# Editing a minibinder against a LuxR family regulator

The target is a LuxR family transcriptional regulator from Streptomycetaceae, or possibly one domain of it.

Target sequence: MASPGKPLRLLIADDHTLFREGVTEILTAGGGMEVVGEARNGQEARDKAAELLPDVVVLDVEMPGQGARTTIPQLCRVSPRSRIVVLTMHDDVVLARELLGLGAGAYLVKGSTRHELVAAIHSVVVDRGPGHVILSVSQQGLDRVEQSSGNLLSVREREVLALTAQALSNSQIARRLSIAEGTVKRHLRNIYGKLGAVSRLDAVNKAVSASLVPPSQHNDEA

Starting binder, 86 residues: HNRTPAEKAWALKLLENLAQDVLDGLGADDAAASKSAIENFEELYAEILNDFKDDSDEDLHEQFGDYLWLFEKLKEVYEDRMAARQ

A model of the two together, with the target as the first chain:
């Protein structure tokens, strides 16, 4: 059922900021949906659902511990009109049956197109009976000398390599150094030739081992 | 053979940054930035899969798949926008 002139109100619950923002863009890009709140864990999801009374809660199963198993019944109690859509990147039929049994209206896995995802969300709002659930699963397995010229890197090549070792993308390096992205790619090709590297990771490992760059320092997220 | 924890952390951070570039391009409605970010993700994701193909860490490969899923959905947003401009 289309909602002409009033978008569906969504609450997005995911503890990973990039994925939460990405799902927001994915779901709102075509219109007809708006995100009225965000939650980083099951507790926030419950509290915000009670406050905002969204039409749909989009819930990630990757939250810590038994997050979805606990969160789904809580959402059903505090916001019984909200439909719960579980969105996961993994195909787990046993988990899907369990979460649908706890009150989720849909369990959607990777392999769904954006249009299928949007359509599933609209469908669970229209069809609220306990015998009307949506299960989408996929079987696609995504995981199924030298060389050798001079050994000195130029100043610019060292700068590019250091930023590469920090896991920056070519676009990020280009912005940081105020050069074109194509120029970054050319520097990386020259660096690979000088280091005898066969991949980006290989170049980073060789740079660290040869003390050409500081060891990589990651954000303190662990 | 298995990669070190530092190599794994590096790969995951790179994928995060690549996916963030796609999201940023789409958020700014910048078609050129979005296209470039998409091409970069596709190229480097394939390279990372090859570099880690013999690593038996199932959690790592699941996380690679999570970034691919997000990327593919963001790419669909980009494609829809380009089709609407035709």
């Amino acid at each position: 059922m289309a909602s002409p002139g009033k978008p569906l109100r969504l609450l997005i619950a995911d503890d990973h900021t990039l994925f939460r923002e990405g799902v927001t863009e994915i779901l709102t890009a075509g219109g007809g949906m708006e995100v009225v709140g965000e939650a980083r864990n099951g507790q926030e999801a419950r509290d915000k659902a009670a406050e905002l009374l969204p039409d749909v809660v989009v819930l990630d199963v990757e939250m810590p511990g038994q997050g979805a198993r606990t969160t789904i019944p809580q959402l059903c109690r505090v916001s019984p009109r909200s439909r719960i859509v579980v969105l996961t990147m993994h195909d787990d039929v046993v988990l899907a049956r369990e979460l649908l049994g706890l009150g989720a209206g849909a369990y959607l896995v990777k392999g769904s197109t954006r249009h299928e995802l949007v359509a599933a969300i609209h469908s669970v709002v229209v069809d609220r009976g306990p015998g009307h659930v949506i299960l989408s699963v996929s079987q696609q397995g995504l995981d199924r000398v030298e060389q050798s010229s001079g050994n000195l890197l130029s100043v610019r090549e060292r700068e590019v390599l250091a930023l590469t070792a920090q896991a920056l993308s070519n676009s990020q390096i280009a912005r940081r150094l105020s050069i074109a992205e194509g120029t970054v790619k050319r520097h990386l090709r020259n660096i690979y030739g000088k280091l005898g590297a066969v991949s980006r990771l290989d170049a980073v490992n060789k740079a660290v081992s040869a003390s050409l760059v500081p060891p990589s320092q990651h954000n303190d997220e662990a | 053979h298995n990669r070190t924890p530092a190599e794994k952390a590096w790969a995951l951070k790179l994928l995060e940054n690549l996916a963030q570039d796609v999201l940023d391009g789409l958020g700014a409605d910048d078609a050129a930035a979005s296209k470039s970010a998409i091409e970069n993700f596709e190229e480097l994701y394939a390279e990372i899969l090859n570099d880690f193909k013999d690593d038996s860490d199932e959690d790592l490969h699941e996380q690679f798949g999570d970034y691919l899923w997000l990327f593919e959905k963001l790419k669909e947003v980009y494609e829809d926008r380009m089709a609407a401009r035709q």

The site includes a target helix bearing Leu18, Phe19, Glu25 and Ile26, and the stretches around Met89 and Lys110 to Arg114. The binder meets it mainly with helix 3. At the start, helices 1 and 2 also reach a second target region, from Thr164 to Asn205.

Every structure and effect on binding here is computed rather than measured. Each trial edits the incumbent, the best design so far, and only improvements carry forward.

## Trial 1: Asn40Asp and Glu62Met

Should I expect Asn40Asp with Glu62Met to leave binding intact, or change it? Expect a change for the worse.

In the incumbent, Asn40 on helix 2 hydrogen-bonds to target Glu181, and Glu62 on helix 3 rests against target His90. The variant cannot be placed reliably. Aspartate may repel Glu181, but the two edits' effects cannot be separated here.

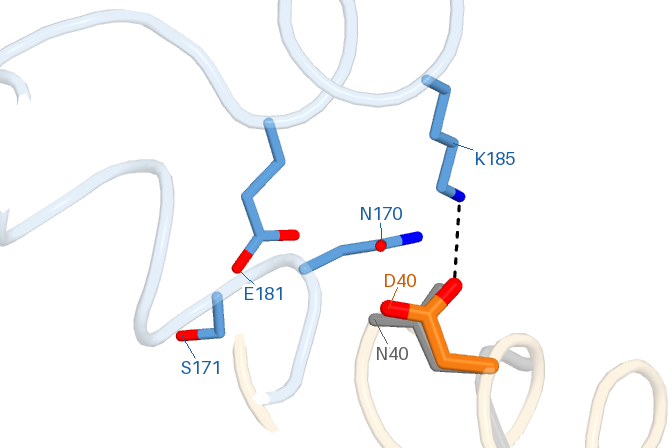
Asn40Asp near target Glu181 and Lys185, with the old side chain gray, the new one orange and target residues blue. Dashes in these pictures mark polar contacts in a single prediction; the discussion ignores those that don't recur across predictions.

## Trial 2: Asp80Asn

If the Asp80Asn variant were built, would it beat the incumbent? Probably not; its predicted binding falls short.

Asp80, late in helix 3, forms a salt bridge with target Arg114. Asparagine has a similar size but no charge, and no dependable complex emerges, suggesting that the charge matters.

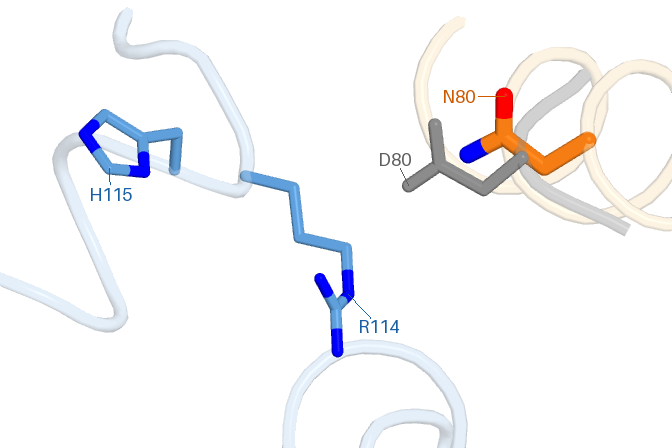
Asp80Asn beside target Arg114 and His115.

## Trial 3: Leu14Met and Leu23Asn

Do Leu14Met and Leu23Asn strengthen the binder's predicted hold? No, modelled binding gets weaker.

On helix 1, Leu14 touches target Ala167, while Leu23 lies along target Glu21, Gly22 and Glu25. The variant's placement is uncertain. Polar asparagine may cover that helix poorly, though methionine could also contribute.

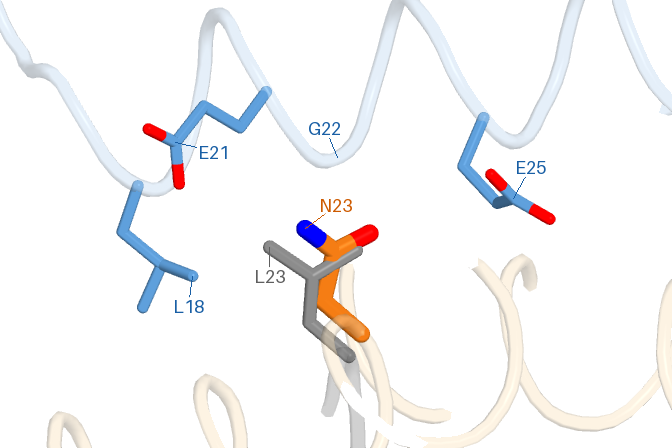
Leu23Asn with target Leu18, Glu21, Gly22 and Glu25.

## Trial 4: Ala9His and Asp80Trp

Should I expect binding to stay the same with Ala9His and Asp80Trp? No, it is predicted to worsen.

Ala9 on helix 1 makes no lasting target contact, whereas Asp80 pairs with target Arg114. The new contacts are unclear. Losing that charge pair again is a plausible cause, although histidine is not tested alone.

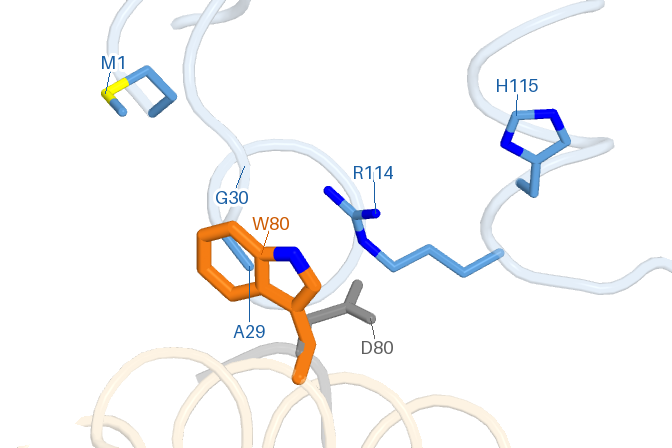
Asp80Trp near target Ala29, Arg114 and His115.

## Trial 5: Glu16Tyr

Would a Glu16Tyr variant outdo the incumbent? Probably not; it is expected to bind less well.

Glu16 on helix 1 only grazes target His16 and Leu18. With tyrosine, the binder has no convincing placement, and so faint a contact does not explain why.

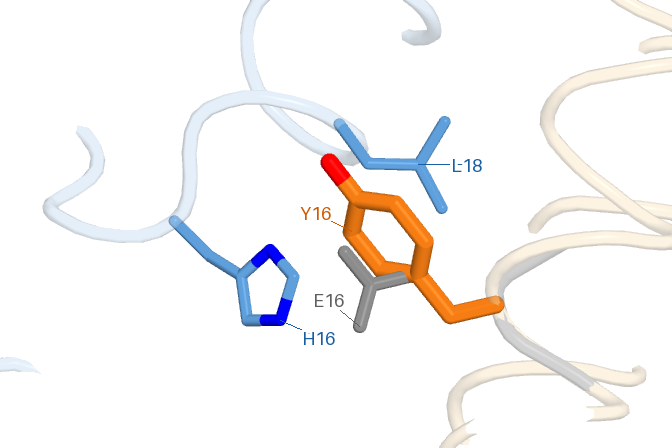
Glu16Tyr near target His16 and Leu18, with the variant laid onto the earlier design's pose.

## Trial 6: Leu68Tyr

Does Leu68Tyr tighten the modelled grip on the target? No, predicted binding weakens.

Leu68 on helix 3 just brushes target Leu142, and the variant's contacts are unresolved. A larger, more polar side chain might disturb the binder's own packing, but the interface offers no clear explanation.

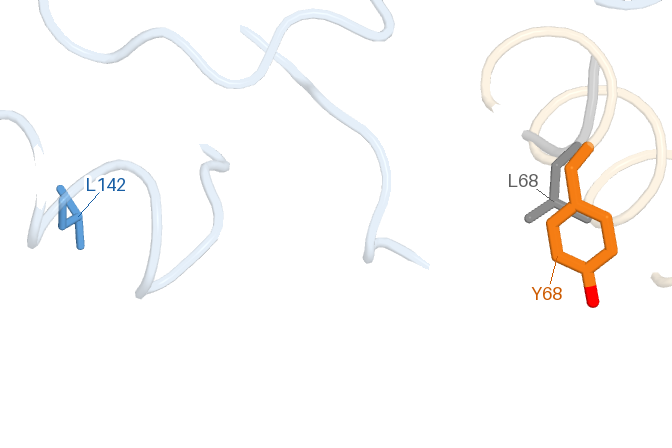
Leu68Tyr beside target Leu142.

## Trial 7: Glu62Ser

Should I expect Glu62Ser to preserve binding, or change it? The prediction is a change for the worse.

Binder Glu62 leans on target His90. Serine may be too short to reach that loop, though the variant yields no trustworthy arrangement to check. The starting design remains the incumbent.

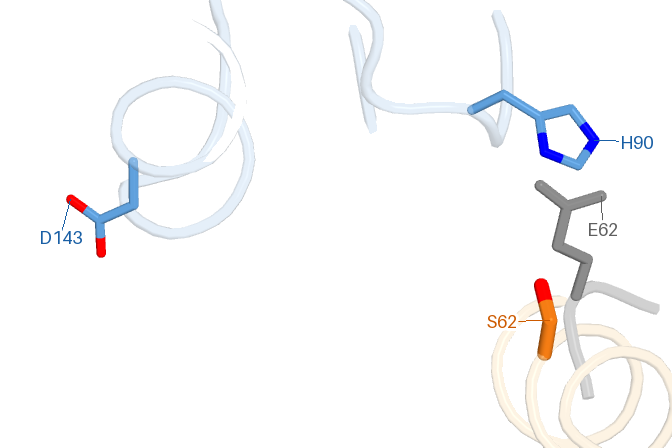
Glu62Ser with target His90 and Asp143.

## Trial 8: Lys73Gly

Assuming the Lys73Gly variant were built, would it beat the incumbent? Most likely, yes: predicted binding is far better, and the edit carries forward.

Lys73 on helix 3 contacts target Ile26 and Thr113 and hydrogen-bonds to the Ser112 backbone. Glycine only skims target Ile26 and Arg114. However, binder Trp69, one turn away, now makes the bond to Ser112 and gains contact with target Gly111. Removing the long side chain probably lets the helix settle closer, so even a hydrogen-bonding residue can be an obstacle.

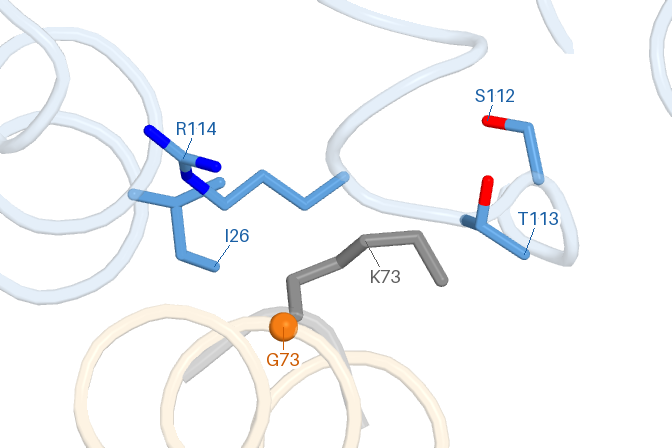
Lys73Gly among target Ile26, Ser112, Thr113 and Arg114.

## Trial 9: Glu72Arg and Glu76Gln

Do Glu72Arg and Glu76Gln strengthen the predicted hold? No, computed binding gets weaker.

Position 72 on helix 3 has no consistent target partner before or after. Binder Glu76 lies against target Arg114 and hydrogen-bonds to its backbone; glutamine loses both contacts, and the binder shifts. Both edits make the helix more positive, which may suit the Arg114 region poorly.

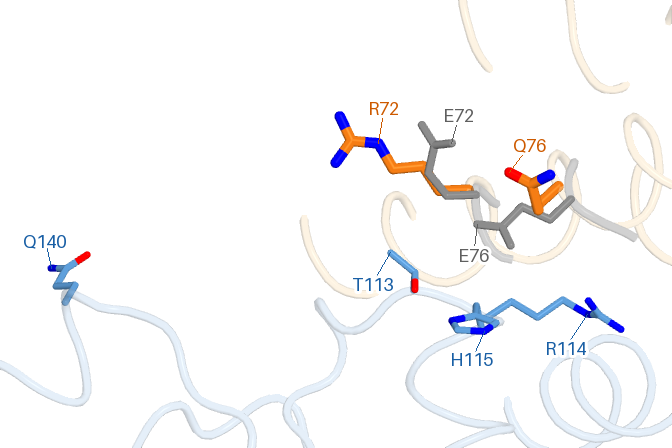
Glu76Gln and Glu72Arg near target Thr113, Arg114 and His115.

## Trial 10: Gly73Tyr

Should I expect Gly73Tyr to leave binding intact, or alter it? Expect it to become far worse.

Binder Gly73 sits lightly by target Ile26 and Arg114. With tyrosine there, no reliable complex is found. Both lysine and tyrosine trail glycine badly, suggesting there is little room here.

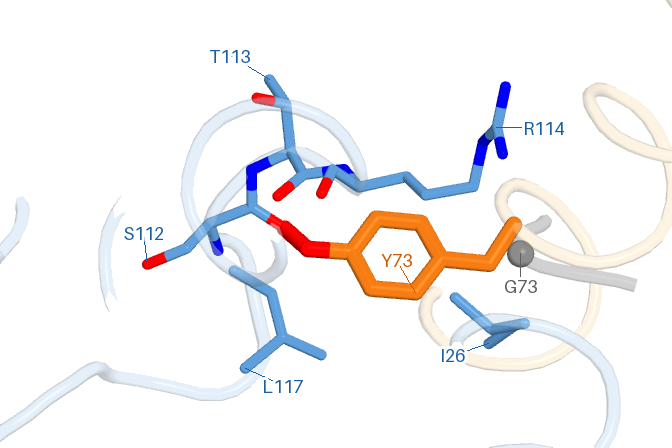
Gly73Tyr with target Ile26, Ser112, Arg114 and Leu117.

## Trial 11: Asp66Glu

Would an Asp66Glu variant, once built, surpass the incumbent? Most likely, yes; it is predicted to bind better and becomes the incumbent.

Asp66 on helix 3 touches target Phe19 and Met89. Glutamate keeps both and adds a salt bridge with target Lys110 as the binder shifts. Its extra methylene probably supplies the reach, outweighing a new proximity to the like-charged target Asp60.

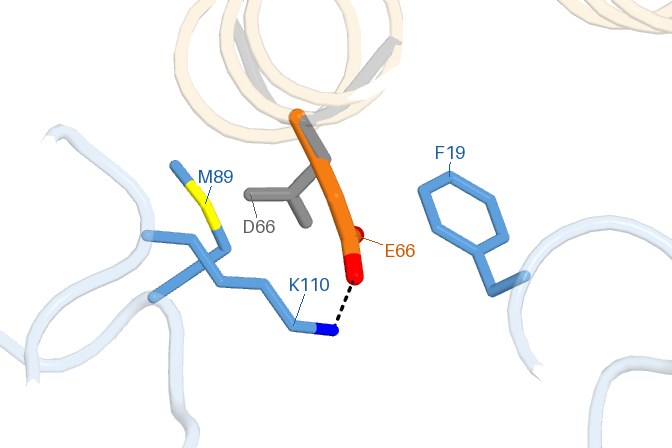
Asp66Glu with target Phe19, Met89 and Lys110, the old binder laid onto the new pose.

## Trial 12: Tyr67Leu and Arg81Lys

Do Tyr67Leu and Arg81Lys firm up the modelled hold? No, predicted binding stays roughly where it was, and neither is kept.

Tyr67 on helix 3 hydrogen-bonds to target His16 and contacts Leu18 and Phe19; leucine retains only Phe19. Lys81 preserves arginine's salt bridge to target Glu25. Binder Glu16 gains a hydrogen bond to target His16, and binder Glu76 one to the target's Arg114 backbone, while the Glu62 residues of the two chains come close. These gains and losses may cancel.

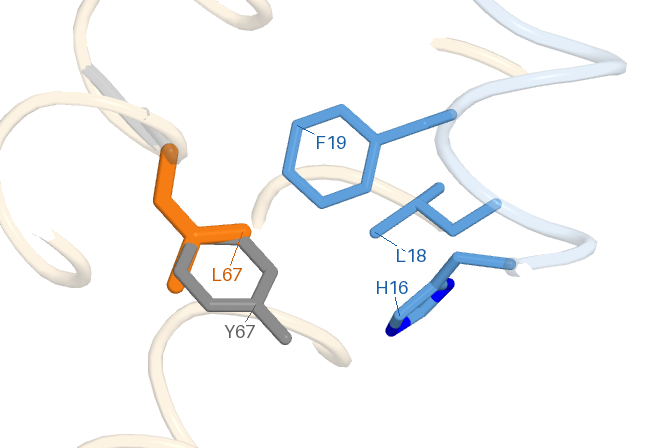
Tyr67Leu beside target His16, Leu18 and Phe19.

## Trial 13: Asp59Leu

Should I expect Asp59Leu to leave binding intact, or change it? Expect it to stay about the same, so the incumbent stands.

Neither aspartate nor leucine at this helix 3 position steadily engages the target, which probably explains why trading charge for hydrophobicity matters little.

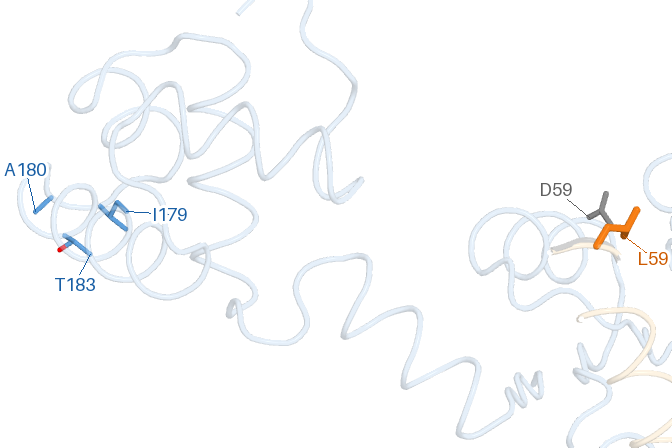
Asp59Leu with target Ile179, Ala180 and Thr183.

## Trial 14: Glu62Met and Gly65Arg

If built, would a variant with Glu62Met and Gly65Arg beat the incumbent? Most likely, yes; computed binding improves, and both edits carry forward.

Binder Glu62 by now rests on target Met89, as does its replacement. Position 65 only grazes Met89 with either residue. Farther along helix 3, Glu76 gains hydrogen bonds to target His115 and the Arg114 backbone. Methionine may be a better nonpolar partner for Met89, and arginine may steady the helix better than glycine. Neither earns the credit alone, and Glu62Met was also part of the losing pair in trial 1.

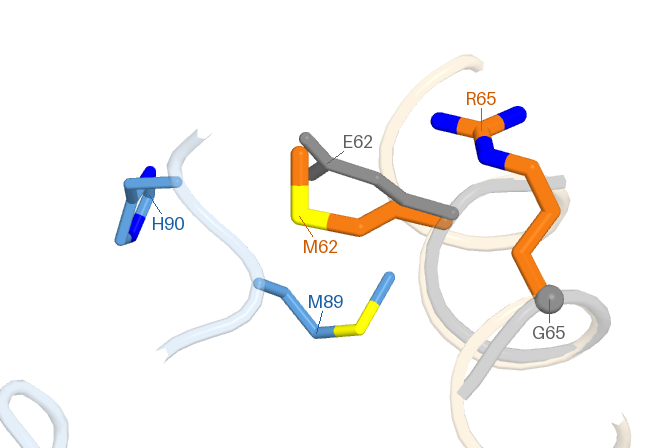
Glu62Met and Gly65Arg near target Met89 and His90.

## Trial 15: Trp69Tyr and Arg81His

Do Trp69Tyr and Arg81His strengthen the predicted grip? No, modelled binding gets far weaker.

Binder Trp69 nestles against target Val23, Leu87, Lys110 and Gly111 and hydrogen-bonds to the Ser112 backbone. Tyrosine keeps only Lys110 and Gly111. Histidine at 81 loses the salt bridge to target Glu25. Either loss could contribute.

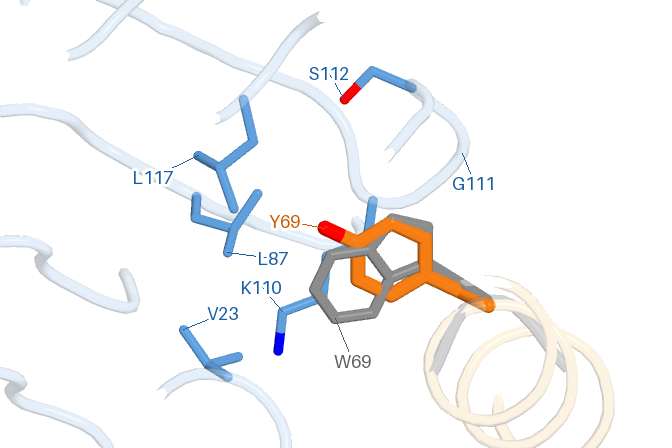
Trp69Tyr among target Val23, Leu87, Lys110, Gly111 and Ser112.

## Trial 16: Gln20Phe and Trp69Glu

Should I expect Gln20Phe with Trp69Glu to maintain binding, or change it? The prediction is a large change for the worse.

Gln20 on helix 1 contacts target Leu18, while Trp69 reaches target Val23 and Leu87. The variant cannot be positioned with confidence. Burying a charge in that nonpolar pocket is probably costly, though phenylalanine's share is unknown.

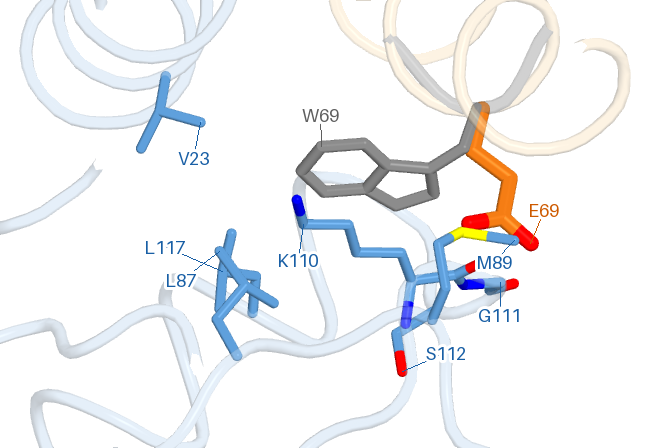
Trp69Glu near target Val23, Leu87 and Lys110, with the variant laid onto the earlier design's pose.

## Trial 17: Trp69Tyr

Would a variant with Trp69Tyr alone beat the incumbent? Probably not; its predicted binding falls far short.

Tyrosine again touches target Lys110 and Gly111 but loses Val23, Leu87 and the Ser112 bond. Binder Glu66 also nears the like-charged target Asp14. This edit suffices for a large loss without Arg81His, probably because the smaller ring cannot fill the pocket and bond to its rim as the indole does.

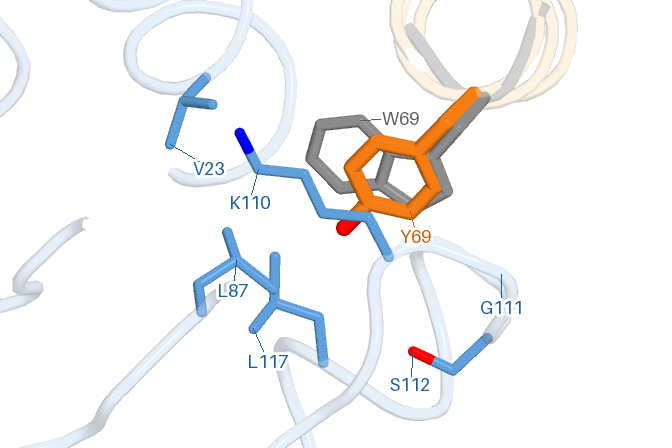
Trp69Tyr with target Val23, Leu87, Lys110, Gly111 and Ser112.

## The overall best design

The best design comes from trial 14 and carries Glu62Met, Gly65Arg, Asp66Glu and Lys73Gly. It is predicted to bind far better than the start. Its confidently modelled interface no longer includes the second target region.

Final sequence: HNRTPAEKAWALKLLENLAQDVLDGLGADDAAASKSAIENFEELYAEILNDFKDDSDEDLHMQFREYLWLFEGLKEVYEDRMAARQ

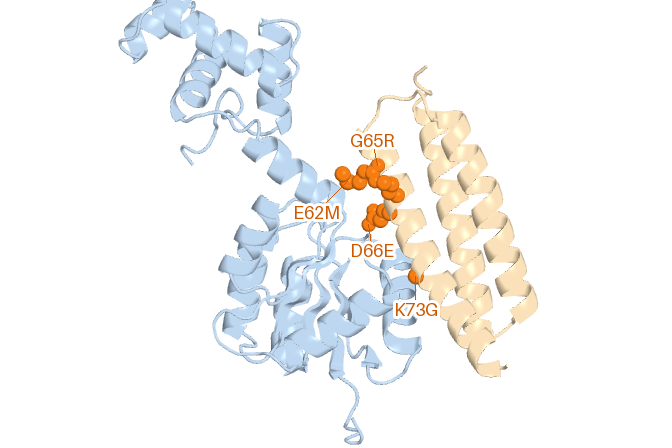
The final complex, with the target pale blue, the binder pale orange and side chains that differ from the start as orange spheres.

## What this target wants

The predictions favor an interface carried by binder helix 3, with tryptophan at 69 reaching target Val23 and Leu87, and glycine at 73 apparently making room. Binder Leu23, Leu70 and Leu74 cover the target helix from Leu18 to Ile26.

Around this core, they favor complementary charges: glutamate at 66 for target Lys110, acidic residues at 76 and 80 for target Arg114 and His115, and a positive side chain at 81 for target Glu25. Binder Met62 and Arg65 are favored as a pair. Position 59 tolerates leucine, as does 67 alongside Arg81Lys.

The predictions argue against bulk at 73, smaller or charged replacements for Trp69, and removing the acids that face target Arg114. In the starting design, they also disfavor serine at 62 and tyrosine at 16 or 68.